# Nanobody variants against a NIPSNAP domain-containing protein

The target is the NIPSNAP domain-containing protein from Levilactobacillus brevis.

Target sequence: MIELEGFPVIQGREVVVHEWMKFLQDHQAAVIETLPAEHMRVESLFSTTINGRLYLFWYSLQSAKGADVSTSTSWVDQQHVAYWRQCIDEGQPSLKMKLENHFESTIDH

Starting nanobody, numbered sequentially along the chain: QLQLVESGGGLVQAGGSMRLSCAASWMTSRYVVGWHRQAPGKQRELVAKIDAYGTDYADSVKGRFTISRDNTKNTVYLQMNSLKVEDTAVYYCAATFTYGSKEYWGQGTQVTVSS

All structures and binding effects here are model predictions rather than measurements, so experiments might show something different.

## Tyr31→Lys

What happens when Tyr31→Lys trades a ring in the binder's CDR1 for a positive charge? The variant is predicted to bind worse than the starting design, which remains the incumbent, the best so far. Neither can be placed reliably on the target, so contacts cannot explain the difference.

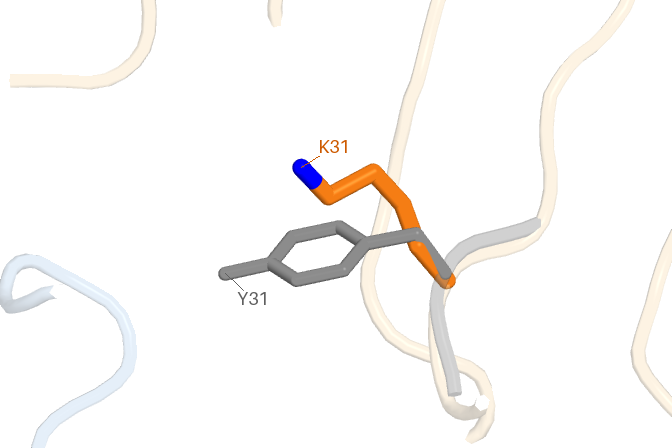
Tyr31→Lys, with the old side chain gray and the new one orange; target residues are blue in close-ups, but none is near enough to appear here. In every panel, a dashed line is a polar contact in that particular model; the text follows the consensus of the predictions, so the two can differ.

## Arg30→Val and Gly100→Tyr

How does Arg30→Val in CDR1 fare alongside Gly100→Tyr in CDR3? The pair underperforms in silico and is dropped. One mutation removes a charge and the other puts a ring at a flexible position, but without a trustworthy pose before or after, the cause stays open.

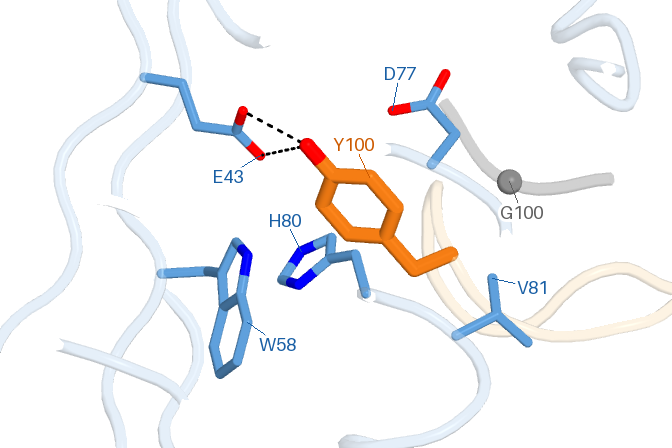
Gly100→Tyr in overlaid binders, with target Glu43, Trp58, Asp77, His80 and Val81.

## Ser29→Arg and Ala52→Gln

What about longer polar side chains, Ser29→Arg in CDR1 and Ala52→Gln in CDR2? The calculation disfavors them, and the starting design stays. The binder's placement is still uncertain, so no particular contact can be blamed.

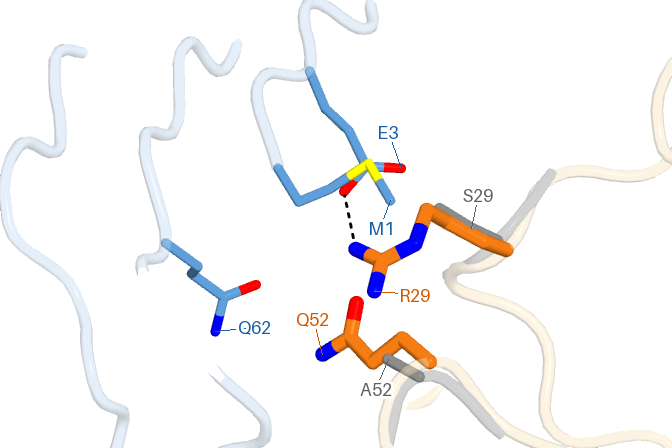
Ser29→Arg and Ala52→Gln in overlaid binders, with target Met1, Glu3 and Gln62.

## Thr98→Lys

What does Thr98→Lys do in CDR3? The modelled interface improves greatly, and this variant becomes the incumbent. A credible pose now appears, with binder Lys98 forming salt bridges to Glu38 and Asp77, both in target helices. Lysine has reach and positive charge that threonine lacks, which probably lets it anchor the loop among these acids.

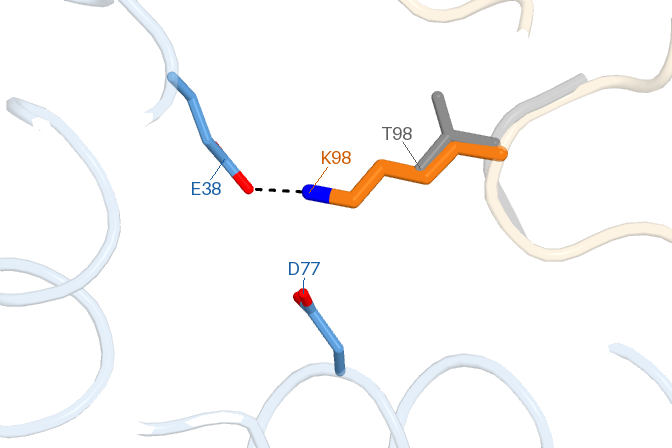
Thr98→Lys, with target Glu38 and Asp77.

## Lys98→Arg

Does the kind of positive group matter, as in Lys98→Arg? This mutation is expected to hurt, so lysine stays. Arginine keeps the salt bridges to target Glu38 and Asp77 and also rests against Glu38. The contacts do not explain the decline, though the broader guanidinium group may fit less comfortably.

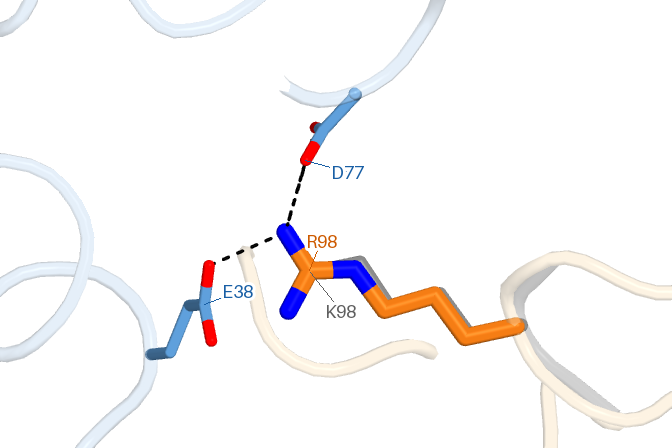
Lys98→Arg, beside target Glu38 and Asp77.

## Phe97→Leu

Next door in CDR3, what follows from Phe97→Leu? The variant is predicted to bind far worse and is set aside. Binder Phe97 lies against target Phe7 and Trp84, whereas with leucine the complex has no dependable pose. Both side chains are hydrophobic, so this aromatic patch seems to need the size or flat face of a ring.

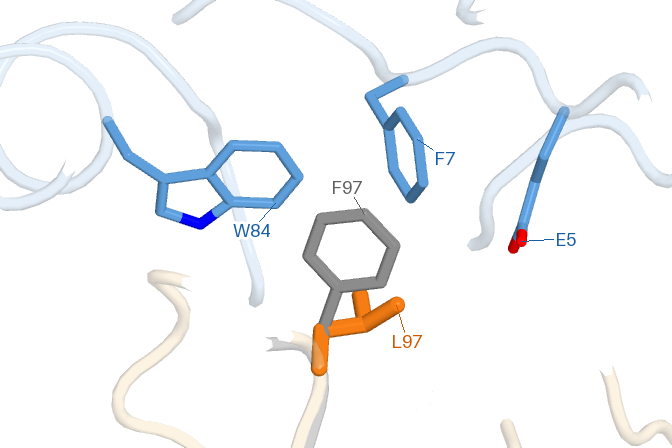
Phe97→Leu, with target Glu5, Phe7 and Trp84.

## Ala52→Arg

How does CDR2 respond to Ala52→Arg? The modelled interface is about as good as before, and the incumbent keeps alanine. Arginine preserves alanine's contact with target Glu38, touches Met40 and forms a salt bridge to Glu3. Meanwhile binder Arg30 gains a salt bridge to target Glu38 but leaves Met40. Extra charge pairs need not bring a net gain, perhaps because ordering and desolvating a long side chain has a cost.

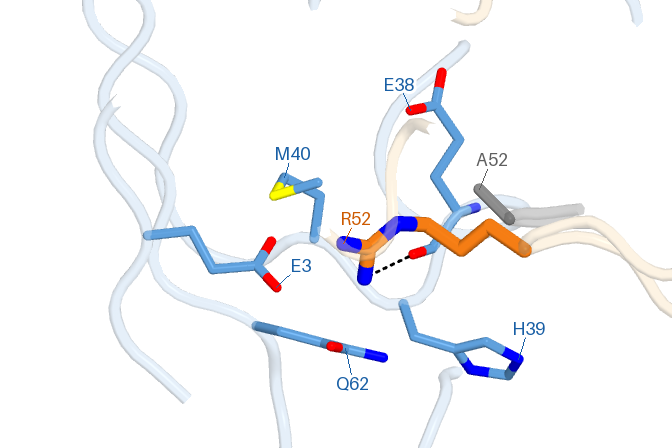
Ala52→Arg, with target Glu3, Glu38, His39, Met40 and Gln62.

## Ser29→Asn and Arg30→Phe

What if CDR1 takes Ser29→Asn and Arg30→Phe together? The calculation strongly disfavors the pair, and neither is kept. In the incumbent, Ser29 hydrogen-bonds to target Glu3 and Gln62, while binder Arg30 lies along target Met40, Glu43 and Trp58 and pairs its charge with Glu43. The variant cannot be positioned with confidence. Crowding at position 29 or a rigid, uncharged ring at 30 could be responsible.

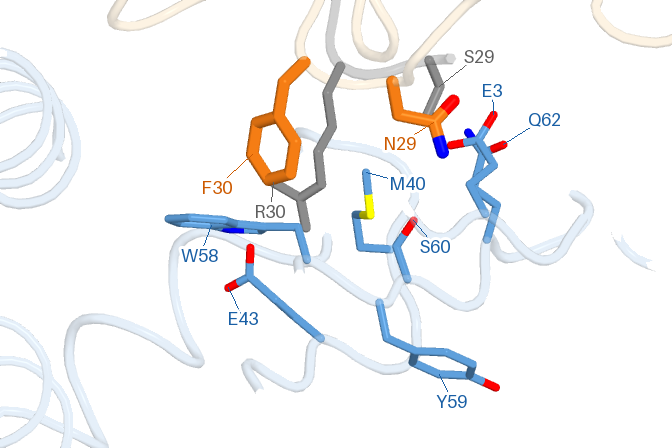
Ser29→Asn and Arg30→Phe in overlaid binders, with target residues including Glu3, Met40, Glu43, Trp58 and Gln62.

## Thr28→Arg

How does an added charge in CDR1, Thr28→Arg, play out? It underperforms badly in silico, so threonine remains. Binder Thr28 sits against Glu3 on a target strand, and with arginine the pose becomes unreliable. A nearby acid does not guarantee a salt bridge, and the long side chain may simply lack room.

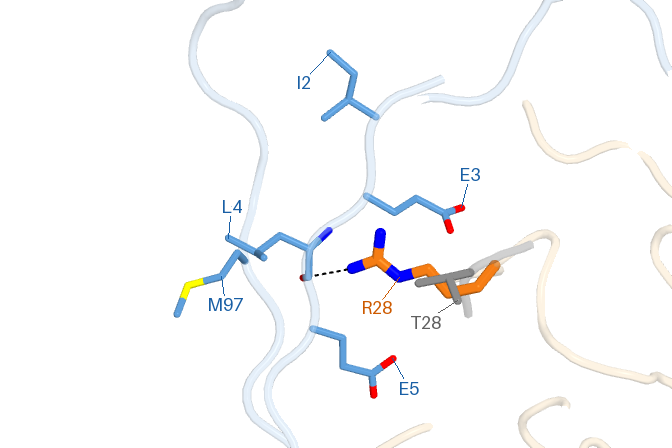
Thr28→Arg, with target Ile2, Glu3, Leu4, Glu5 and Met97.

## Tyr53→Lys

And an added charge in CDR2, Tyr53→Lys? This variant is predicted to bind better, and Lys53 joins Lys98 in the incumbent. The tyrosine touches target Ala37 and Glu38 and hydrogen-bonds to Glu38 and Asp77. Lysine still leans on Glu38 but meets Asp77 through a salt bridge, which plausibly suits this acidic patch better than a neutral hydroxyl does.

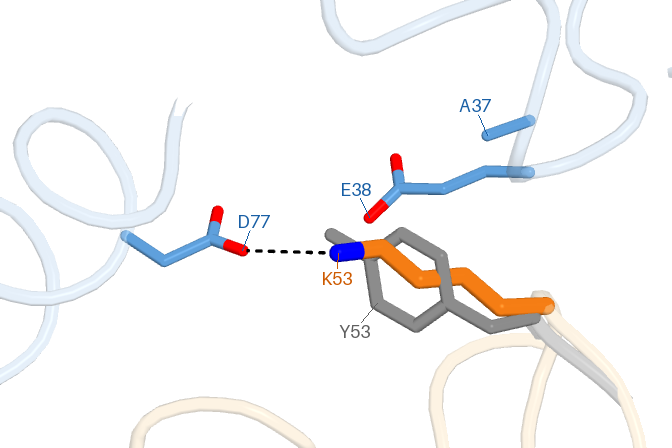
Tyr53→Lys, with target Ala37, Glu38 and Asp77.

## Trp26→Ile and Lys102→Met

What comes of pairing Trp26→Ile in CDR1 with Lys102→Met in CDR3? The modelled interface deteriorates, and the incumbent stands. Binder Trp26 contacts target Glu5 and Lys96 and hydrogen-bonds to Glu5. Isoleucine gives up Glu5 and touches the target's Lys96 and Lys98. Methionine at binder position 102 retains the packing and backbone hydrogen bond with target Glu90.

Elsewhere, binder Leu2 reaches target Lys96, and the binder's own Lys98 loses its bridge to target Asp77. The missing tryptophan looks the likelier cause, although neither mutation is tested alone.

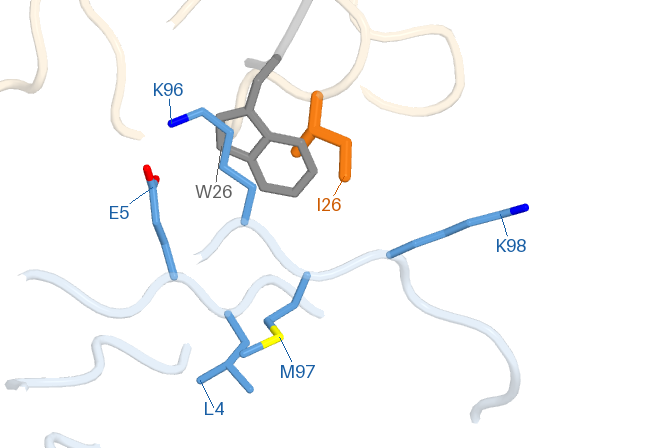
Trp26→Ile, with target Leu4, Glu5, Lys96, Met97 and Lys98.

## Thr28→Ser

Does the methyl group removed by Thr28→Ser matter? Predicted binding is essentially unchanged, and threonine is retained. Serine also rests against target Glu3, although binder Trp26 loses its packing against target Glu5. This CDR1 position seems to accept either small hydroxyl side chain, in contrast to arginine.

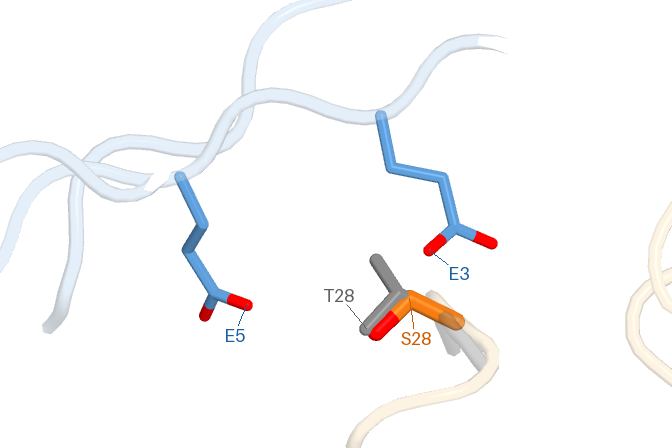
Thr28→Ser, with target Glu3 and Glu5.

## Tyr99→His

What happens when Tyr99→His exchanges one ring for another in CDR3? The mutation is expected to hurt severely and is not kept. Binder Tyr99 nestles against target Trp58 and the helical residues Asp77, His80, Val81 and Trp84. Histidine keeps His80, Val81 and Trp84 and hydrogen-bonds to Asp77, but misses Trp58. Binder Arg30 also leaves target Trp58, gaining a salt bridge to Glu38. The smaller, more polar ring probably fills this largely hydrophobic site poorly.

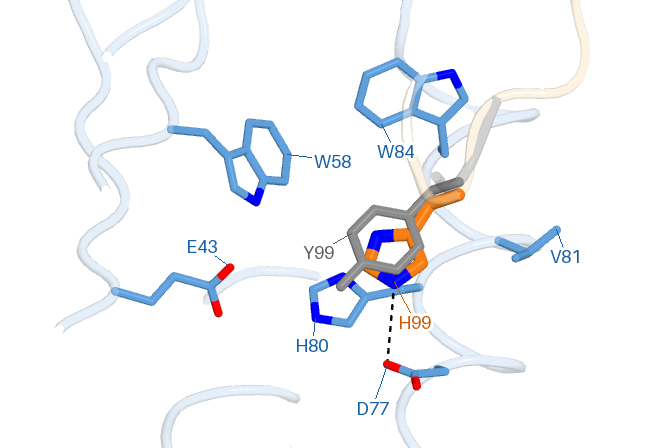
Tyr99→His, with target Glu43, Trp58, Asp77, His80, Val81 and Trp84.

## Tyr99→Arg

Would Tyr99→Arg behave differently? It too is predicted to bind far worse, so tyrosine stays. Arginine touches target His80, Val81 and Trp84 and forms a salt bridge to Asp77, but lacks tyrosine's contact with Trp58. Binder Lys53 and Lys98 lose their bridges to target Asp77, and binder Trp26 no longer presses against target Glu5. The new charge appears to compete for an acid already engaged while sacrificing aromatic packing.

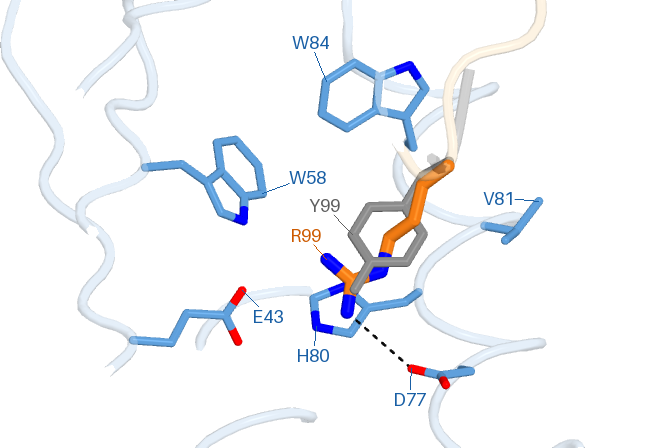
Tyr99→Arg, among target Glu43, Trp58, Asp77, His80, Val81 and Trp84.

## Ser29→Gly and Arg30→Asn

How does CDR1 fare with smaller residues, Ser29→Gly and Arg30→Asn? The variant outperforms the incumbent in silico, and both mutations are carried forward. Serine's side-chain hydrogen bonds disappear, but glycine holds target Glu3 and Gln62 through backbone hydrogen bonds. Asparagine gives up arginine's contacts with target Met40, Glu43 and Trp58, salt bridge included, and instead hydrogen-bonds to Glu3 and Ser60, with a backbone bond to Glu3 as well.

Binder Met27 now settles against target Met1 and Glu3, and binder Thr28 exchanges its packing against Glu3 for a backbone hydrogen bond. Binder Lys98 loses its bridge to target Asp77. A closer fit of CDR1 along the target's strands may outweigh the losses, but the credit belongs to the pair.

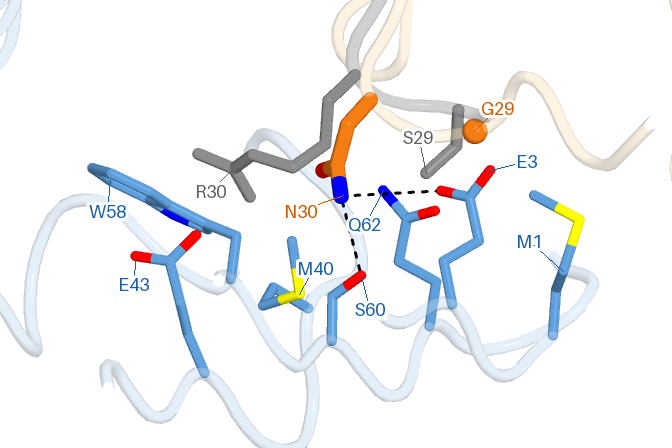
Ser29→Gly and Arg30→Asn, with target Met1, Glu3, Met40, Glu43, Trp58, Ser60 and Gln62.

## Lys98→Thr

With CDR1 and CDR2 altered, what does the reversal Lys98→Thr do? The modelled interface deteriorates sharply, and lysine is kept. In this incumbent, Lys98 forms salt bridges to target Glu38 and Glu43, whereas threonine makes no lasting contact. Other links also go: binder Thr28 with target Glu3, binder Tyr31 with target Glu5, and binder Lys53 with target Ala37. This suggests that the lysine helps seat the other loops too.

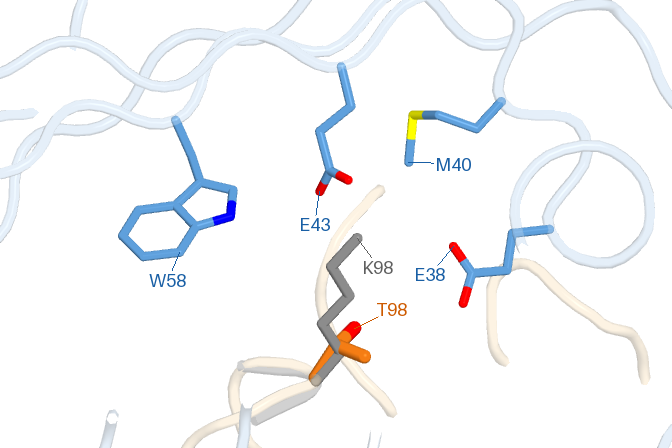
Lys98→Thr, with target Glu38, Met40, Glu43 and Trp58.

## Ala52→Gln and Tyr99→His

What results when Ala52→Gln accompanies Tyr99→His? The combination is heavily disfavored by the calculation and is dropped. Glutamine touches target Glu38 just as alanine does. Histidine keeps target Trp58, His80 and Trp84 this time, but loses Val81. Its earlier showing alone makes histidine the main suspect, though glutamine may contribute.

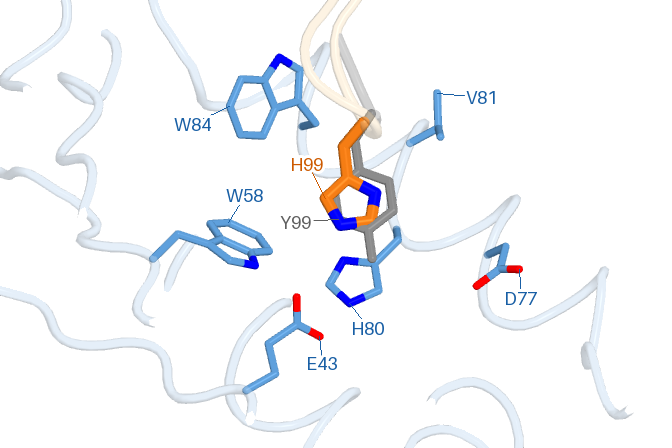
Tyr99→His, shown with target Glu43, Trp58, Asp77, His80, Val81 and Trp84.

## Thr28→Ser and Lys98→Phe

Where do Thr28→Ser and Lys98→Phe lead together? They are expected to hurt greatly, and the incumbent holds. Phenylalanine brushes target Asp77 but cannot replace lysine's salt bridges to Glu38 and Glu43. Serine bonds to target Glu3 through its side chain, replacing a backbone bond. Binder Asn30 gains a hydrogen bond to target Gln62, while binder Met27 leaves target Met1 and Glu3. Since Thr28→Ser alone is neutral in an earlier incumbent, the lost charge is the more plausible cause.

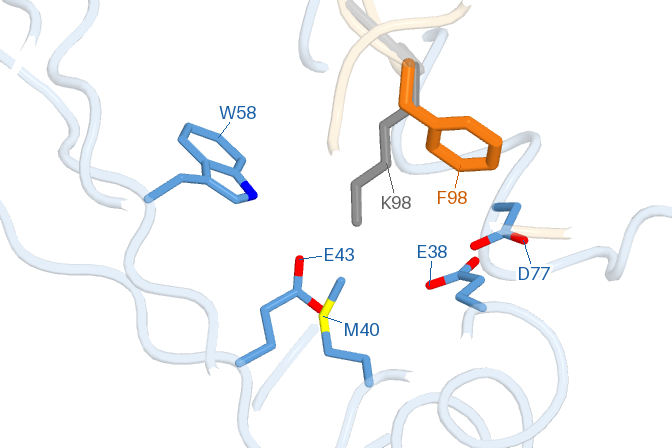
Lys98→Phe, with target Glu38, Met40, Glu43, Trp58 and Asp77.

## Asn30→Arg and Ser101→Thr

What about Asn30→Arg in CDR1 with Ser101→Thr in CDR3? This variant underperforms by a wide margin in silico and is not adopted. Threonine preserves serine's hydrogen bonds to target Glu90. Arginine regains target Met40 and the Glu43 salt bridge, but forfeits asparagine's bonds to Glu3 and Ser60.

Binder Met27 loses target Met1 and Glu3, and binder Thr28 goes back to merely touching Glu3. Binder Lys98 gains packing against target Glu38 and a bridge to Asp77. Disruption of the CDR1 network probably outweighs those gains, although a cost from threonine cannot be excluded.

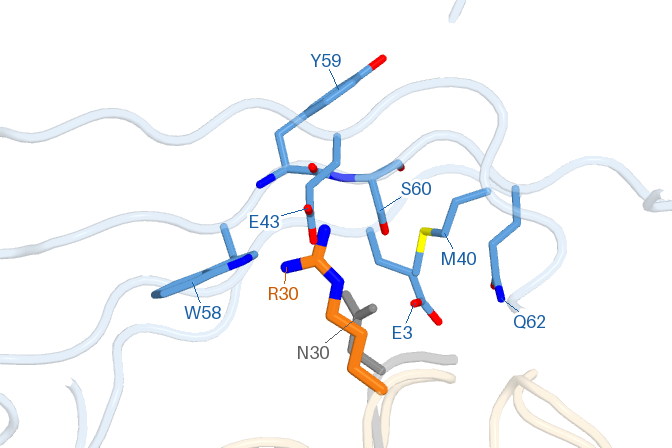
Asn30→Arg, with target residues including Glu3, Met40, Glu43 and Ser60.

## Ser29→Gly, Arg30→Asn, Tyr53→Lys and Thr98→Lys together

The best design overall carries these four mutations. It is predicted to bind far better than the start, with moderate confidence in its modelled interface.

Final sequence: QLQLVESGGGLVQAGGSMRLSCAASWMTGNYVVGWHRQAPGKQRELVAKIDAKGTDYADSVKGRFTISRDNTKNTVYLQMNSLKVEDTAVYYCAATFKYGSKEYWGQGTQVTVSS

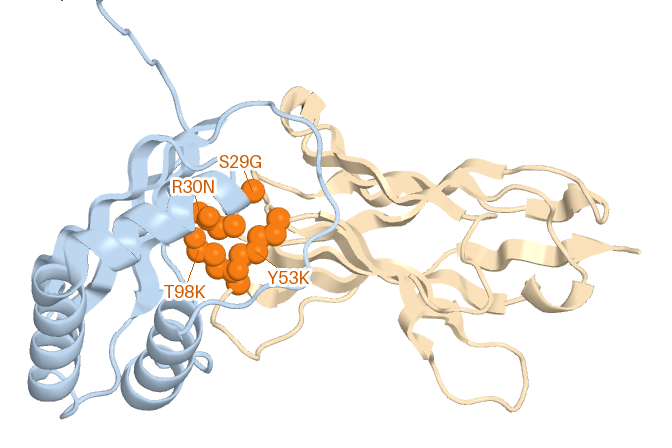
The whole final complex, with the target pale blue, the binder pale orange and the side chains that differ from the start as orange spheres.

What, then, does this target want from a binder? At its acidic patch, the predictions favor lysines: binder Lys98 pairs with target Glu38 and Glu43, and binder Lys53 with target Asp77. At its hydrophobic patch they favor large aromatic rings, with binder Phe97 against target Phe7, Trp58 and Trp84, and binder Tyr99 against target Trp58, His80, Val81 and Trp84.

Along the target's strands, they favor a compact, hydrogen-bonding stretch of CDR1, in which Thr28, Gly29 and Asn30 engage target Glu3, Ser60 and Gln62. Around it, binder Trp26 and Tyr31 meet target Glu5, and binder Met27 covers target Met1. In CDR3, Ser101 and Lys102 hold target Glu90, partly through backbone bonds.

The predictions argue against removing the charge at binder position 98, replacing the rings at 97 and 99 with smaller or non-aromatic groups, and probably adding bulk at 28 to 30. They also discourage adding positive charge merely because the target is acidic: arginine brings no computed gain at 52, trails lysine at 98 and is strongly disfavored at 28 and 99.